Shaping a minibinder against a DUF218 protein

An arginine on one helix of the target, a bacterial DUF218 domain-containing protein, reaches out to hydrogen-bond with the backbone of a binder loop. That loop belongs to a 75-residue minibinder whose strands lie against the neighbouring target surface.

The target sequence is: MKVLIVLGSPNSETGDLGQVALDRLEYCFDIFESKDNCIICTGGFGEHFNTAPLPHADYAIKYLKEKGLSAENFLESALSANTVEDAVLSKKIVLGHNLNAVVVITSDYHVERVKLIFDEILGFDQMEYVGVKHDISEEEMVKLLEHEKKAINAILSKGLYY

The starting binder is: MEEYEVEAFNKEKKEFLLADISYEDGKIYFYTFIAYGEGSSEFEYDATPESKEELIEIAAEVLADMGYTDVELIK

Computed backbone of the complex, before any changes:
């Protein structure tokens, strides 16, 4: 049994999934095999992330169910406020189940930071990281990459606290 | 307009905040994001700092009110 951990991304104050979240979820749906896979959706609340009435993971699960998945396809949700909590909460869920592989689904611009965090915190033997591509403007991509660079530098200099 | 980069830490949330700070015409502008997360926030604060040192001191107080202490100037 393989778990697909699809990482959340910021949503609107009314819970509308942005293109980044939708692209990650579409990839998860496209590779999902009901006999051999299960899904963890991540994302709770956070001032920079999700201020809507429900956890981000609830909006993500709703989207996948509307595409044809059922409740049995999901494990517990990781109701995280950031990527470090994604890893901490996902670890607790993963260790509570009999799984033999982990696939972490995120974005191409973010996968380096995700790998840095998840390798330290989760460190599962059979781990794969997927960085989904997005059709977003060069201006948006440059800004995202600048944030990733600053965030990675902060982690390398200050460490991870969990 | 000069921009300053600061880093601060929230002990309760166990997270680093990164902020770009600038000043113009009686307003301090903040552009913030969480080093452990995705997403950003922008806001302004009314103030008239008379120096770089006062600007950073006021910014540190604003961030401390948000729970982010140990403010450190990066660049």

However plausible they look, the structures and binding effects here are computed, not measured. Each candidate is made from the template, meaning the best design so far, and compared with it.

Is binding gained or reduced with Ile34 to Leu? Gained, the prediction says. Both side chains rest on target His48 from the third strand, but with leucine the backbone also hydrogen-bonds to target Arg113 and His147. Binder Gly37 gains a bond to that same His147, while binder Tyr31 lets go of it. Moving the side chain's branch point outward may let the backbone settle closer. This candidate becomes the template.

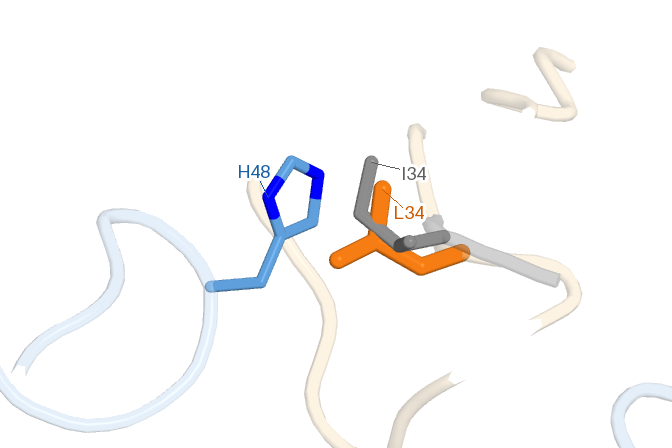
Ile34 to Leu beside target His48, with the old side chain gray, the new one orange and target residues blue. Here and below, any dashes link polar atoms that lie close in one sampled model; the text goes by what most predictions agree on, which may be fewer bonds.

Gly39 to Asp would impair recognition of the target: true or not? True, and severely so in the model. This loop glycine only grazes the target. Aspartate leans on target His48, but binder Thr32 loses its bond to that histidine and binder Leu34 its bond to target Arg113. The loop may lack room for a side chain here.

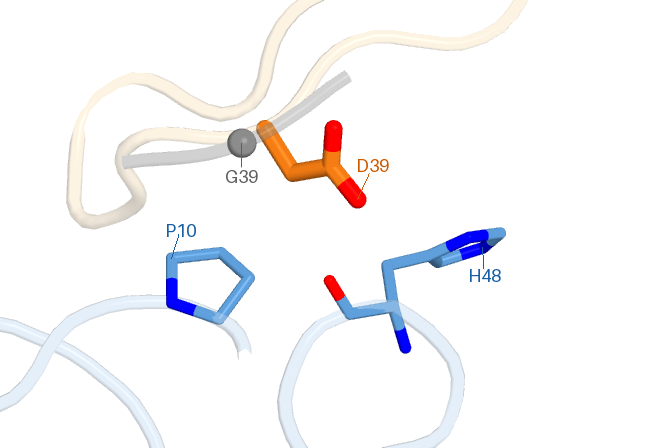
Gly39 to Asp, with target Pro10 and His48.

Does Ala35 to Glu make a stronger binder, a weaker one, or no change? A weaker one is predicted. This loop position keeps its backbone bond to target Arg113 and now touches target Ala154, but binder Thr32 and Leu34 both come away from target His48. The longer, charged side chain seems to unsettle its neighbours.

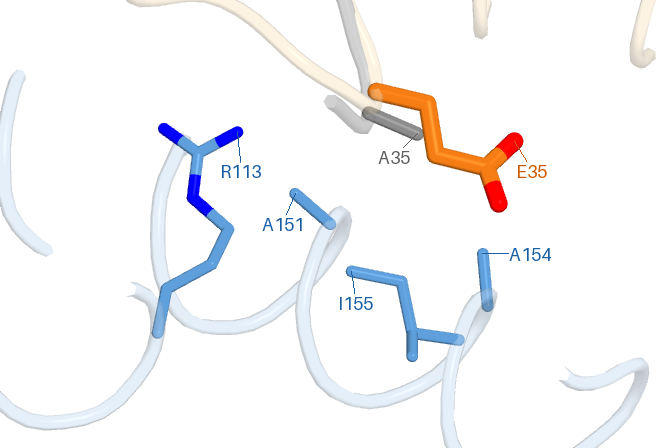
Ala35 to Glu among target Arg113, Ala151, Ala154 and Ile155.

If a candidate with Glu5 to Leu and Leu73 to Glu were built, would it beat the template? Most likely yes, by the prediction. On the first strand, position 5 trades a salt bridge with target Lys150 for packing against it, which a lysine's long hydrocarbon stem allows. Binder Leu18 also reaches target Ala154. Loop position 73 has no lasting target contact either way, but neither swap is tested alone, so neither can claim the gain. Both carry forward.

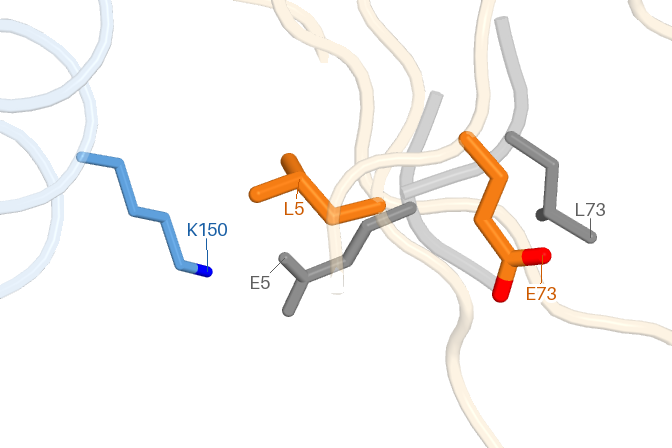
Glu5 to Leu and Leu73 to Glu, with target Lys150.

Do Glu7 to Asp and Phe9 to Leu raise or reduce binding? They reduce predicted binding. On the first strand, aspartate still pairs with target Lys158, and leucine still lies against target Tyr161. Smaller side chains might hold these partners less well, but the contacts themselves do not explain the drop.

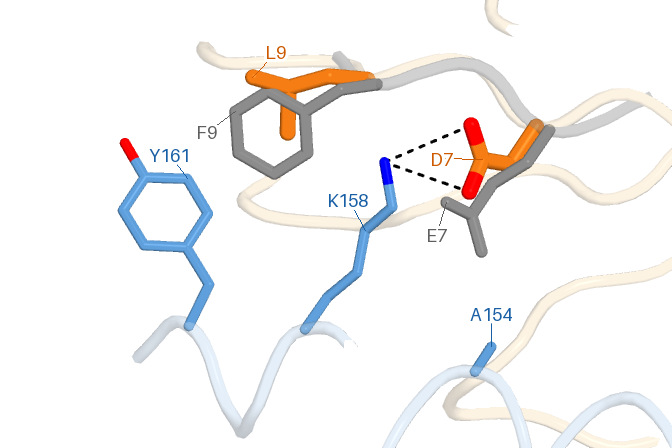
Glu7 to Asp and Phe9 to Leu, with target Ala154, Lys158 and Tyr161.

Is it true that Leu18 to Ile would impair recognition? Yes, modelled recognition suffers. From the second strand, leucine spans target Lys150, Ala151 and Ala154, whereas isoleucine reaches only the lysine. Binder Leu34 also loses its bond to target Arg113. Branching next to the backbone probably costs reach along this helix.

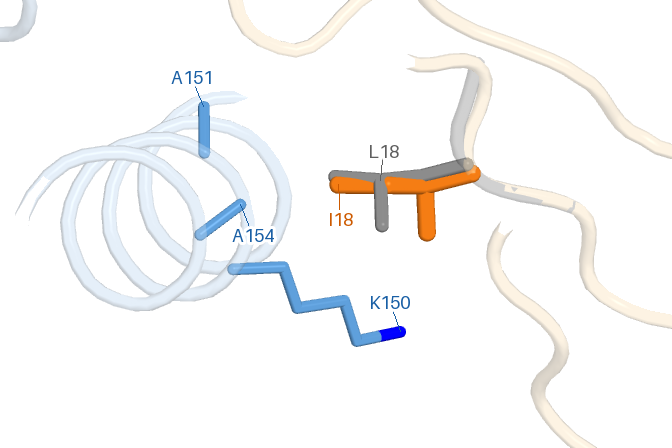
Leu18 to Ile facing target Lys150, Ala151 and Ala154.

Where would you sort Gly39 to Ser: stronger, weaker or unchanged? Weaker, as computed. Serine touches target His48 and hydrogen-bonds to its backbone, but binder Leu34 loses its packing there. With aspartate and serine both falling short, the loop plausibly relies on glycine's small size or flexibility.

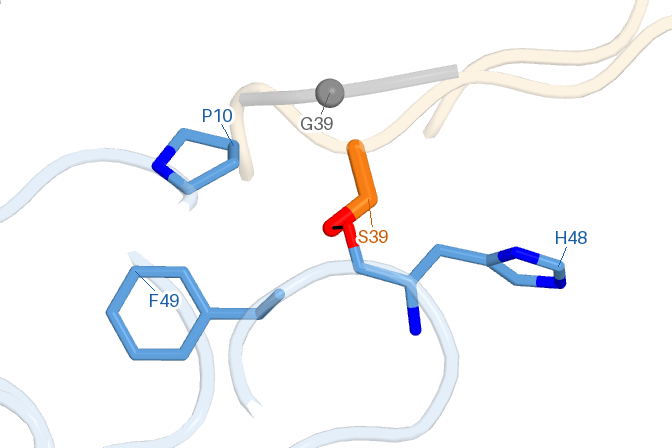
Gly39 to Ser near target Pro10, His48 and Phe49.

Would a candidate carrying Phe33 to Gln outdo the template? Probably not; they are predicted to be about even. On the third strand, glutamine keeps the packing against target His147 and replaces the ring's contact with target Lys150 by a hydrogen bond. The position appears to accept either chemistry, and the template keeps phenylalanine.

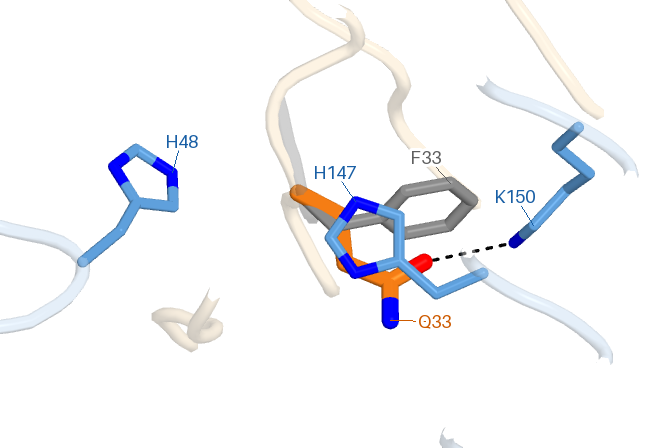
Phe33 to Gln, with target His48, His147 and Lys150.

Is binding gained or lost with Leu18 to Tyr and Glu38 to Asp? Much is lost in the prediction. Tyrosine only brushes the helix that leucine covered. In the loop, aspartate retains the salt bridge to target Arg24 and the hydrogen bond to target Tyr109, but no longer packs against that tyrosine or target Pro10. Either swap could be responsible.

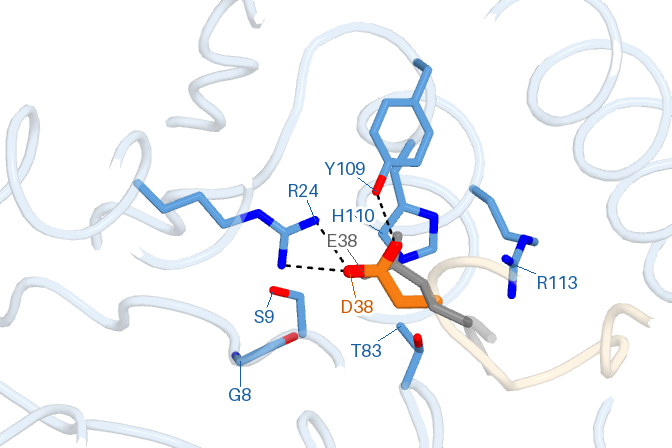
Glu38 to Asp, with target residues including Arg24, Tyr109, His110 and Arg113.

Suppose someone says Glu38 to Asp alone would impair recognition. Does the claim hold? It does, with a large predicted loss. Here aspartate pairs with target Arg113, giving up target Arg24, Tyr109, His110 and Pro10 while staying near the like charge of target Glu148. The acid is one carbon shorter, which suggests that reach matters even when charge is preserved.

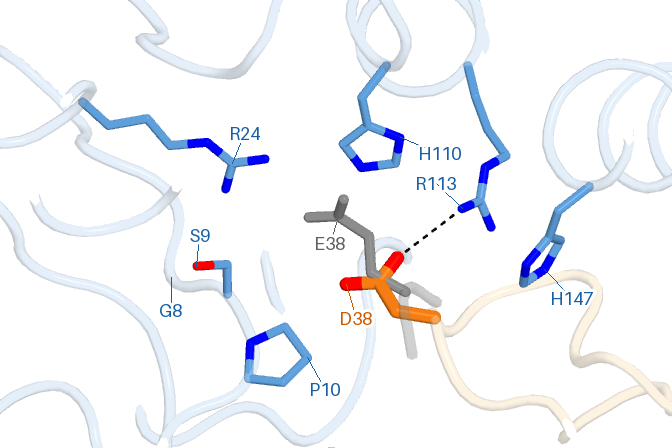
Glu38 to Asp, with target residues including Pro10, Arg24, His110 and Arg113.

Is the binder stronger, weaker or the same with Glu38 to Val? It is expected to be far weaker. Valine keeps only the contact with target Pro10 and has no group to bond with target Arg24 or Tyr109. Escaping the repulsion of target Glu148 apparently cannot make up for that.

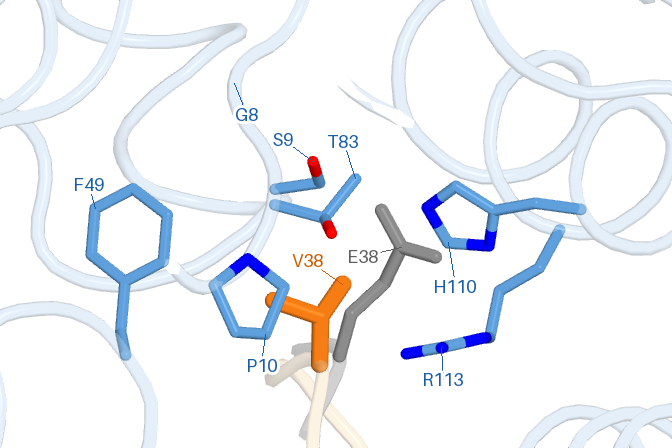
Glu38 to Val, with target residues including Pro10, Phe49, His110 and Arg113.

Assuming Glu7 to Trp were built, would it beat the template? Probably not; it falls far short in the model. Tryptophan spreads over target Ala154, Ser157 and Lys158 but forfeits the salt bridge to that lysine. Broader contact seems a poor substitute for the charge pair.

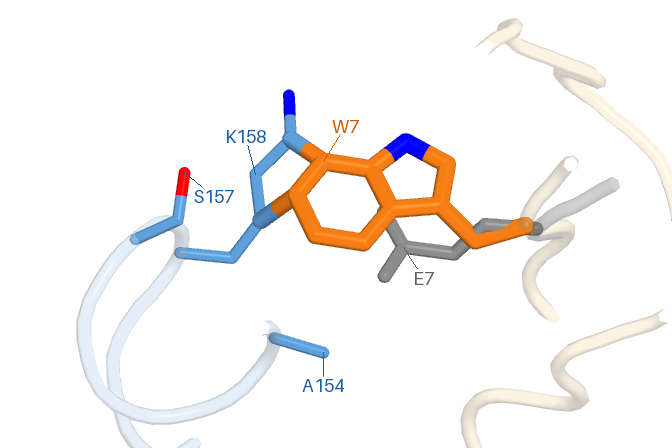
Glu7 to Trp against target Ala154, Ser157 and Lys158.

Does Tyr36 to Trp increase or reduce binding? It sharply reduces predicted binding. This loop tyrosine nestles among target Asn82, Val84, Ile155 and Leu160, its hydroxyl bonding to the backbone of target Gly159 and Tyr161. Tryptophan preserves the packing and the backbone bonds to target Thr83 but loses both hydroxyl bonds. The pocket likely needs that polar tip, and the added bulk may hurt too.

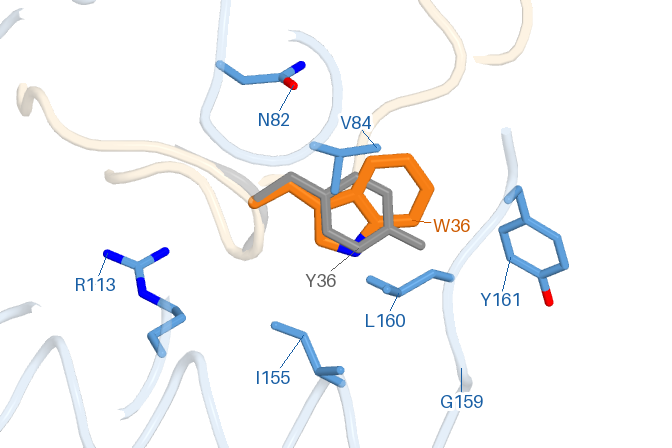
Tyr36 to Trp, with target residues including Asn82, Val84, Ile155, Gly159 and Tyr161.

Leu34 to Ala would impair recognition: true or false? True, and the computed loss is large. Alanine no longer reaches target His48, and the backbone bond to target Arg113 fades. The leucine side chain may therefore help position its own backbone for bonding.

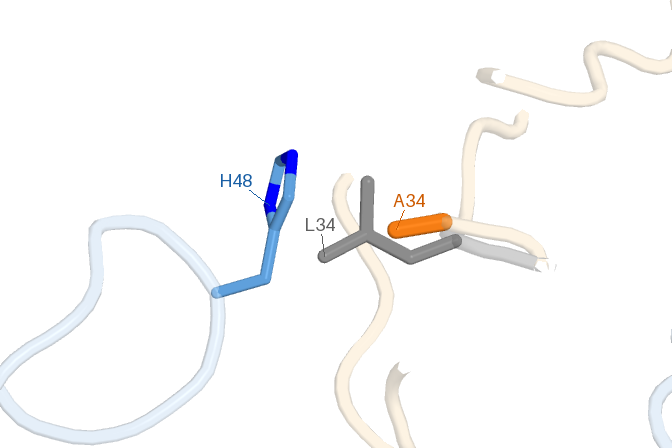
Leu34 to Ala beside target His48.

Which bin takes Leu18 to Met: stronger, weaker or no change? Stronger, by the prediction. Methionine lies on target Lys150 and Ala154, though it drops target Ala151. Elsewhere, binder Lys14 meets target Tyr162 and binder Glu15 bonds to target Asn82. A flexible, unbranched chain may seat the second strand better, though the local contacts alone do not explain the gain. Methionine joins the template.

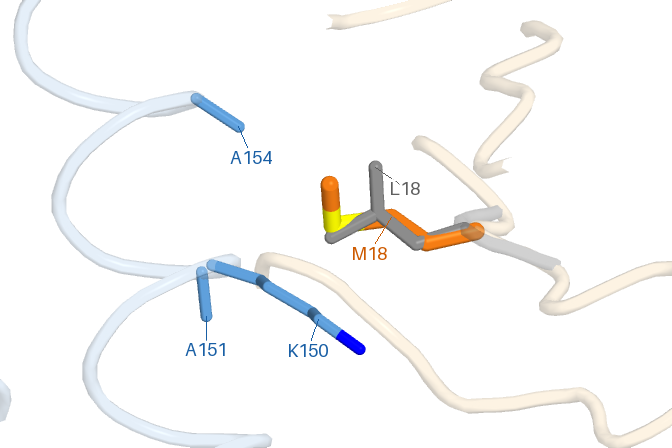
Leu18 to Met facing target Lys150, Ala151 and Ala154.

Would Phe16 to Thr together with Ser40 to Tyr beat the template? Probably not; predicted binding is far poorer. Threonine loses the ring's contact with target Lys158 from the second strand, while the loop tyrosine, like serine, only skims target His48. Binder Tyr31 gains contacts, but binder Leu34 loses its bond to target His147. The missing ring is a plausible cause, although the swaps cannot be separated.

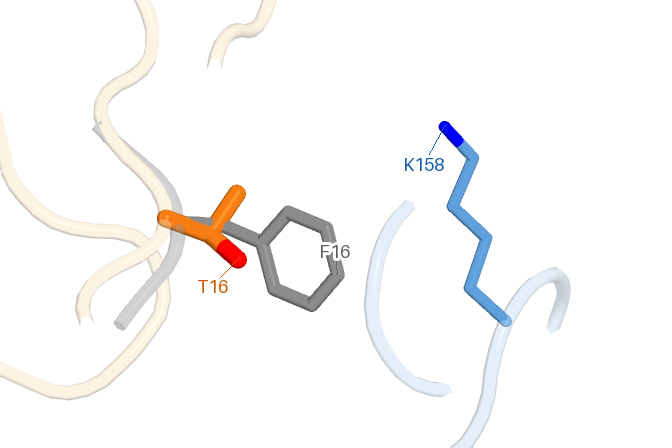
Phe16 to Thr beside target Lys158.

Is binding gained or reduced with Lys13 to Ile and Glu38 to Asp? Greatly reduced, in the model. Loop position 13 goes from no lasting contact to a faint touch on target Asn82. Aspartate again abandons target Arg24 and Tyr109 for target Arg113. Since it did so poorly alone, it probably accounts for much of this loss.

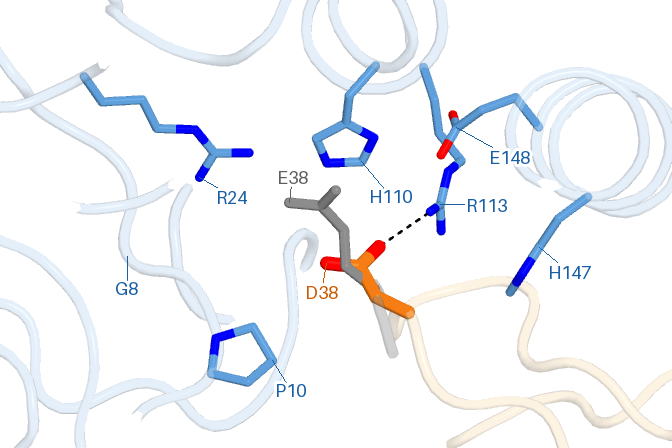
Glu38 to Asp, with target residues including Arg24, His110, Arg113 and Glu148.

Is it fair to say that Glu15 to Arg with Phe33 to Trp would impair recognition? Yes, a steep decline is predicted. On the second strand, arginine exchanges a hydrogen bond to target Asn82 for a salt bridge with target Glu85, while tryptophan adds target Ala151 to its position's contacts. The whole binder shifts, and its Leu5 and Phe9 leave target Lys150 and Tyr161, respectively. The new contacts may come at the expense of the overall fit, with neither swap singled out.

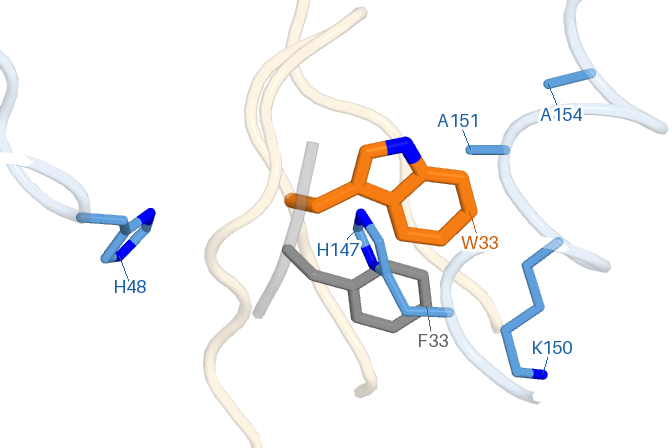
Phe33 to Trp, with target His48, His147, Lys150, Ala151 and Ala154.

Does Met18 to Tyr count as stronger, weaker or unchanged? Far weaker, as computed. Tyrosine keeps target Ala154 but loses target Lys150, whose salt bridge with binder Asp20 also breaks. The bond from binder Leu34 to target Arg113 goes too. A rigid ring seems too bulky for this stretch of helix.

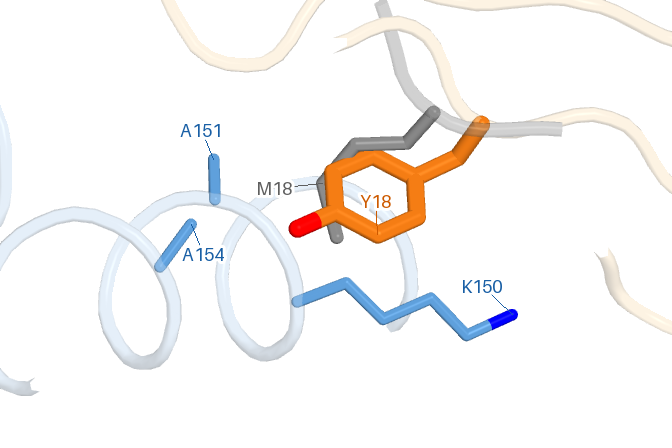
Met18 to Tyr facing target Lys150, Ala151 and Ala154.

The best design overall carries Glu5 to Leu, Leu18 to Met, Ile34 to Leu and Leu73 to Glu. It is predicted to bind far better than the starting binder, and its interface is modelled with confidence.

Its sequence is: MEEYLVEAFNKEKKEFLMADISYEDGKIYFYTFLAYGEGSSEFEYDATPESKEELIEIAAEVLADMGYTDVEEIK

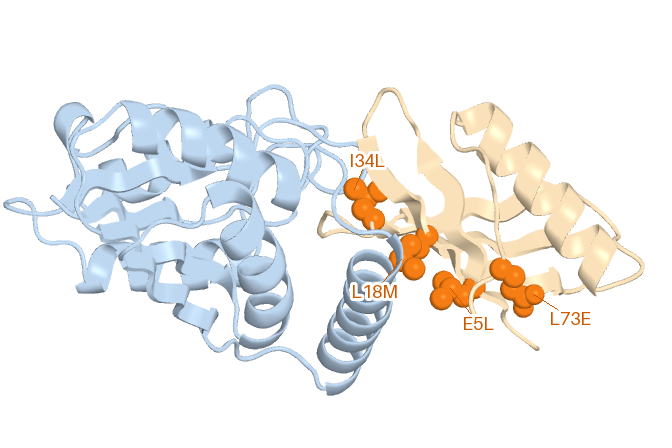
The whole final complex, with the target pale blue, the binder pale orange and the side chains that differ from the start as orange spheres.

What, then, does this target want? The predictions favor a closely fitted segment from binder position 34 to 39, with its backbone bonded to target Arg113 and His147. Leucine suits 34, against target His48, and small alanine does better than glutamate at 35. Tyrosine at 36 supplies both packing and a hydroxyl for the target backbone. Glutamate at 38 has the length and charge to engage target Arg24 and Tyr109, and 39 does best as glycine.

Along the strands, the predictions favor flexible, nonpolar methionine at 18 against target Lys150 and Ala154, and glutamate at 7 opposite target Lys158. Leucine at 5 and phenylalanine at 9 and 16 are supported only by paired swaps, while 33 accepts phenylalanine or glutamine. The changes to avoid are shortening or neutralizing Glu38, trimming Leu34, giving Gly39 a side chain, and introducing bulkier aromatic residues at 7, 18 or 36.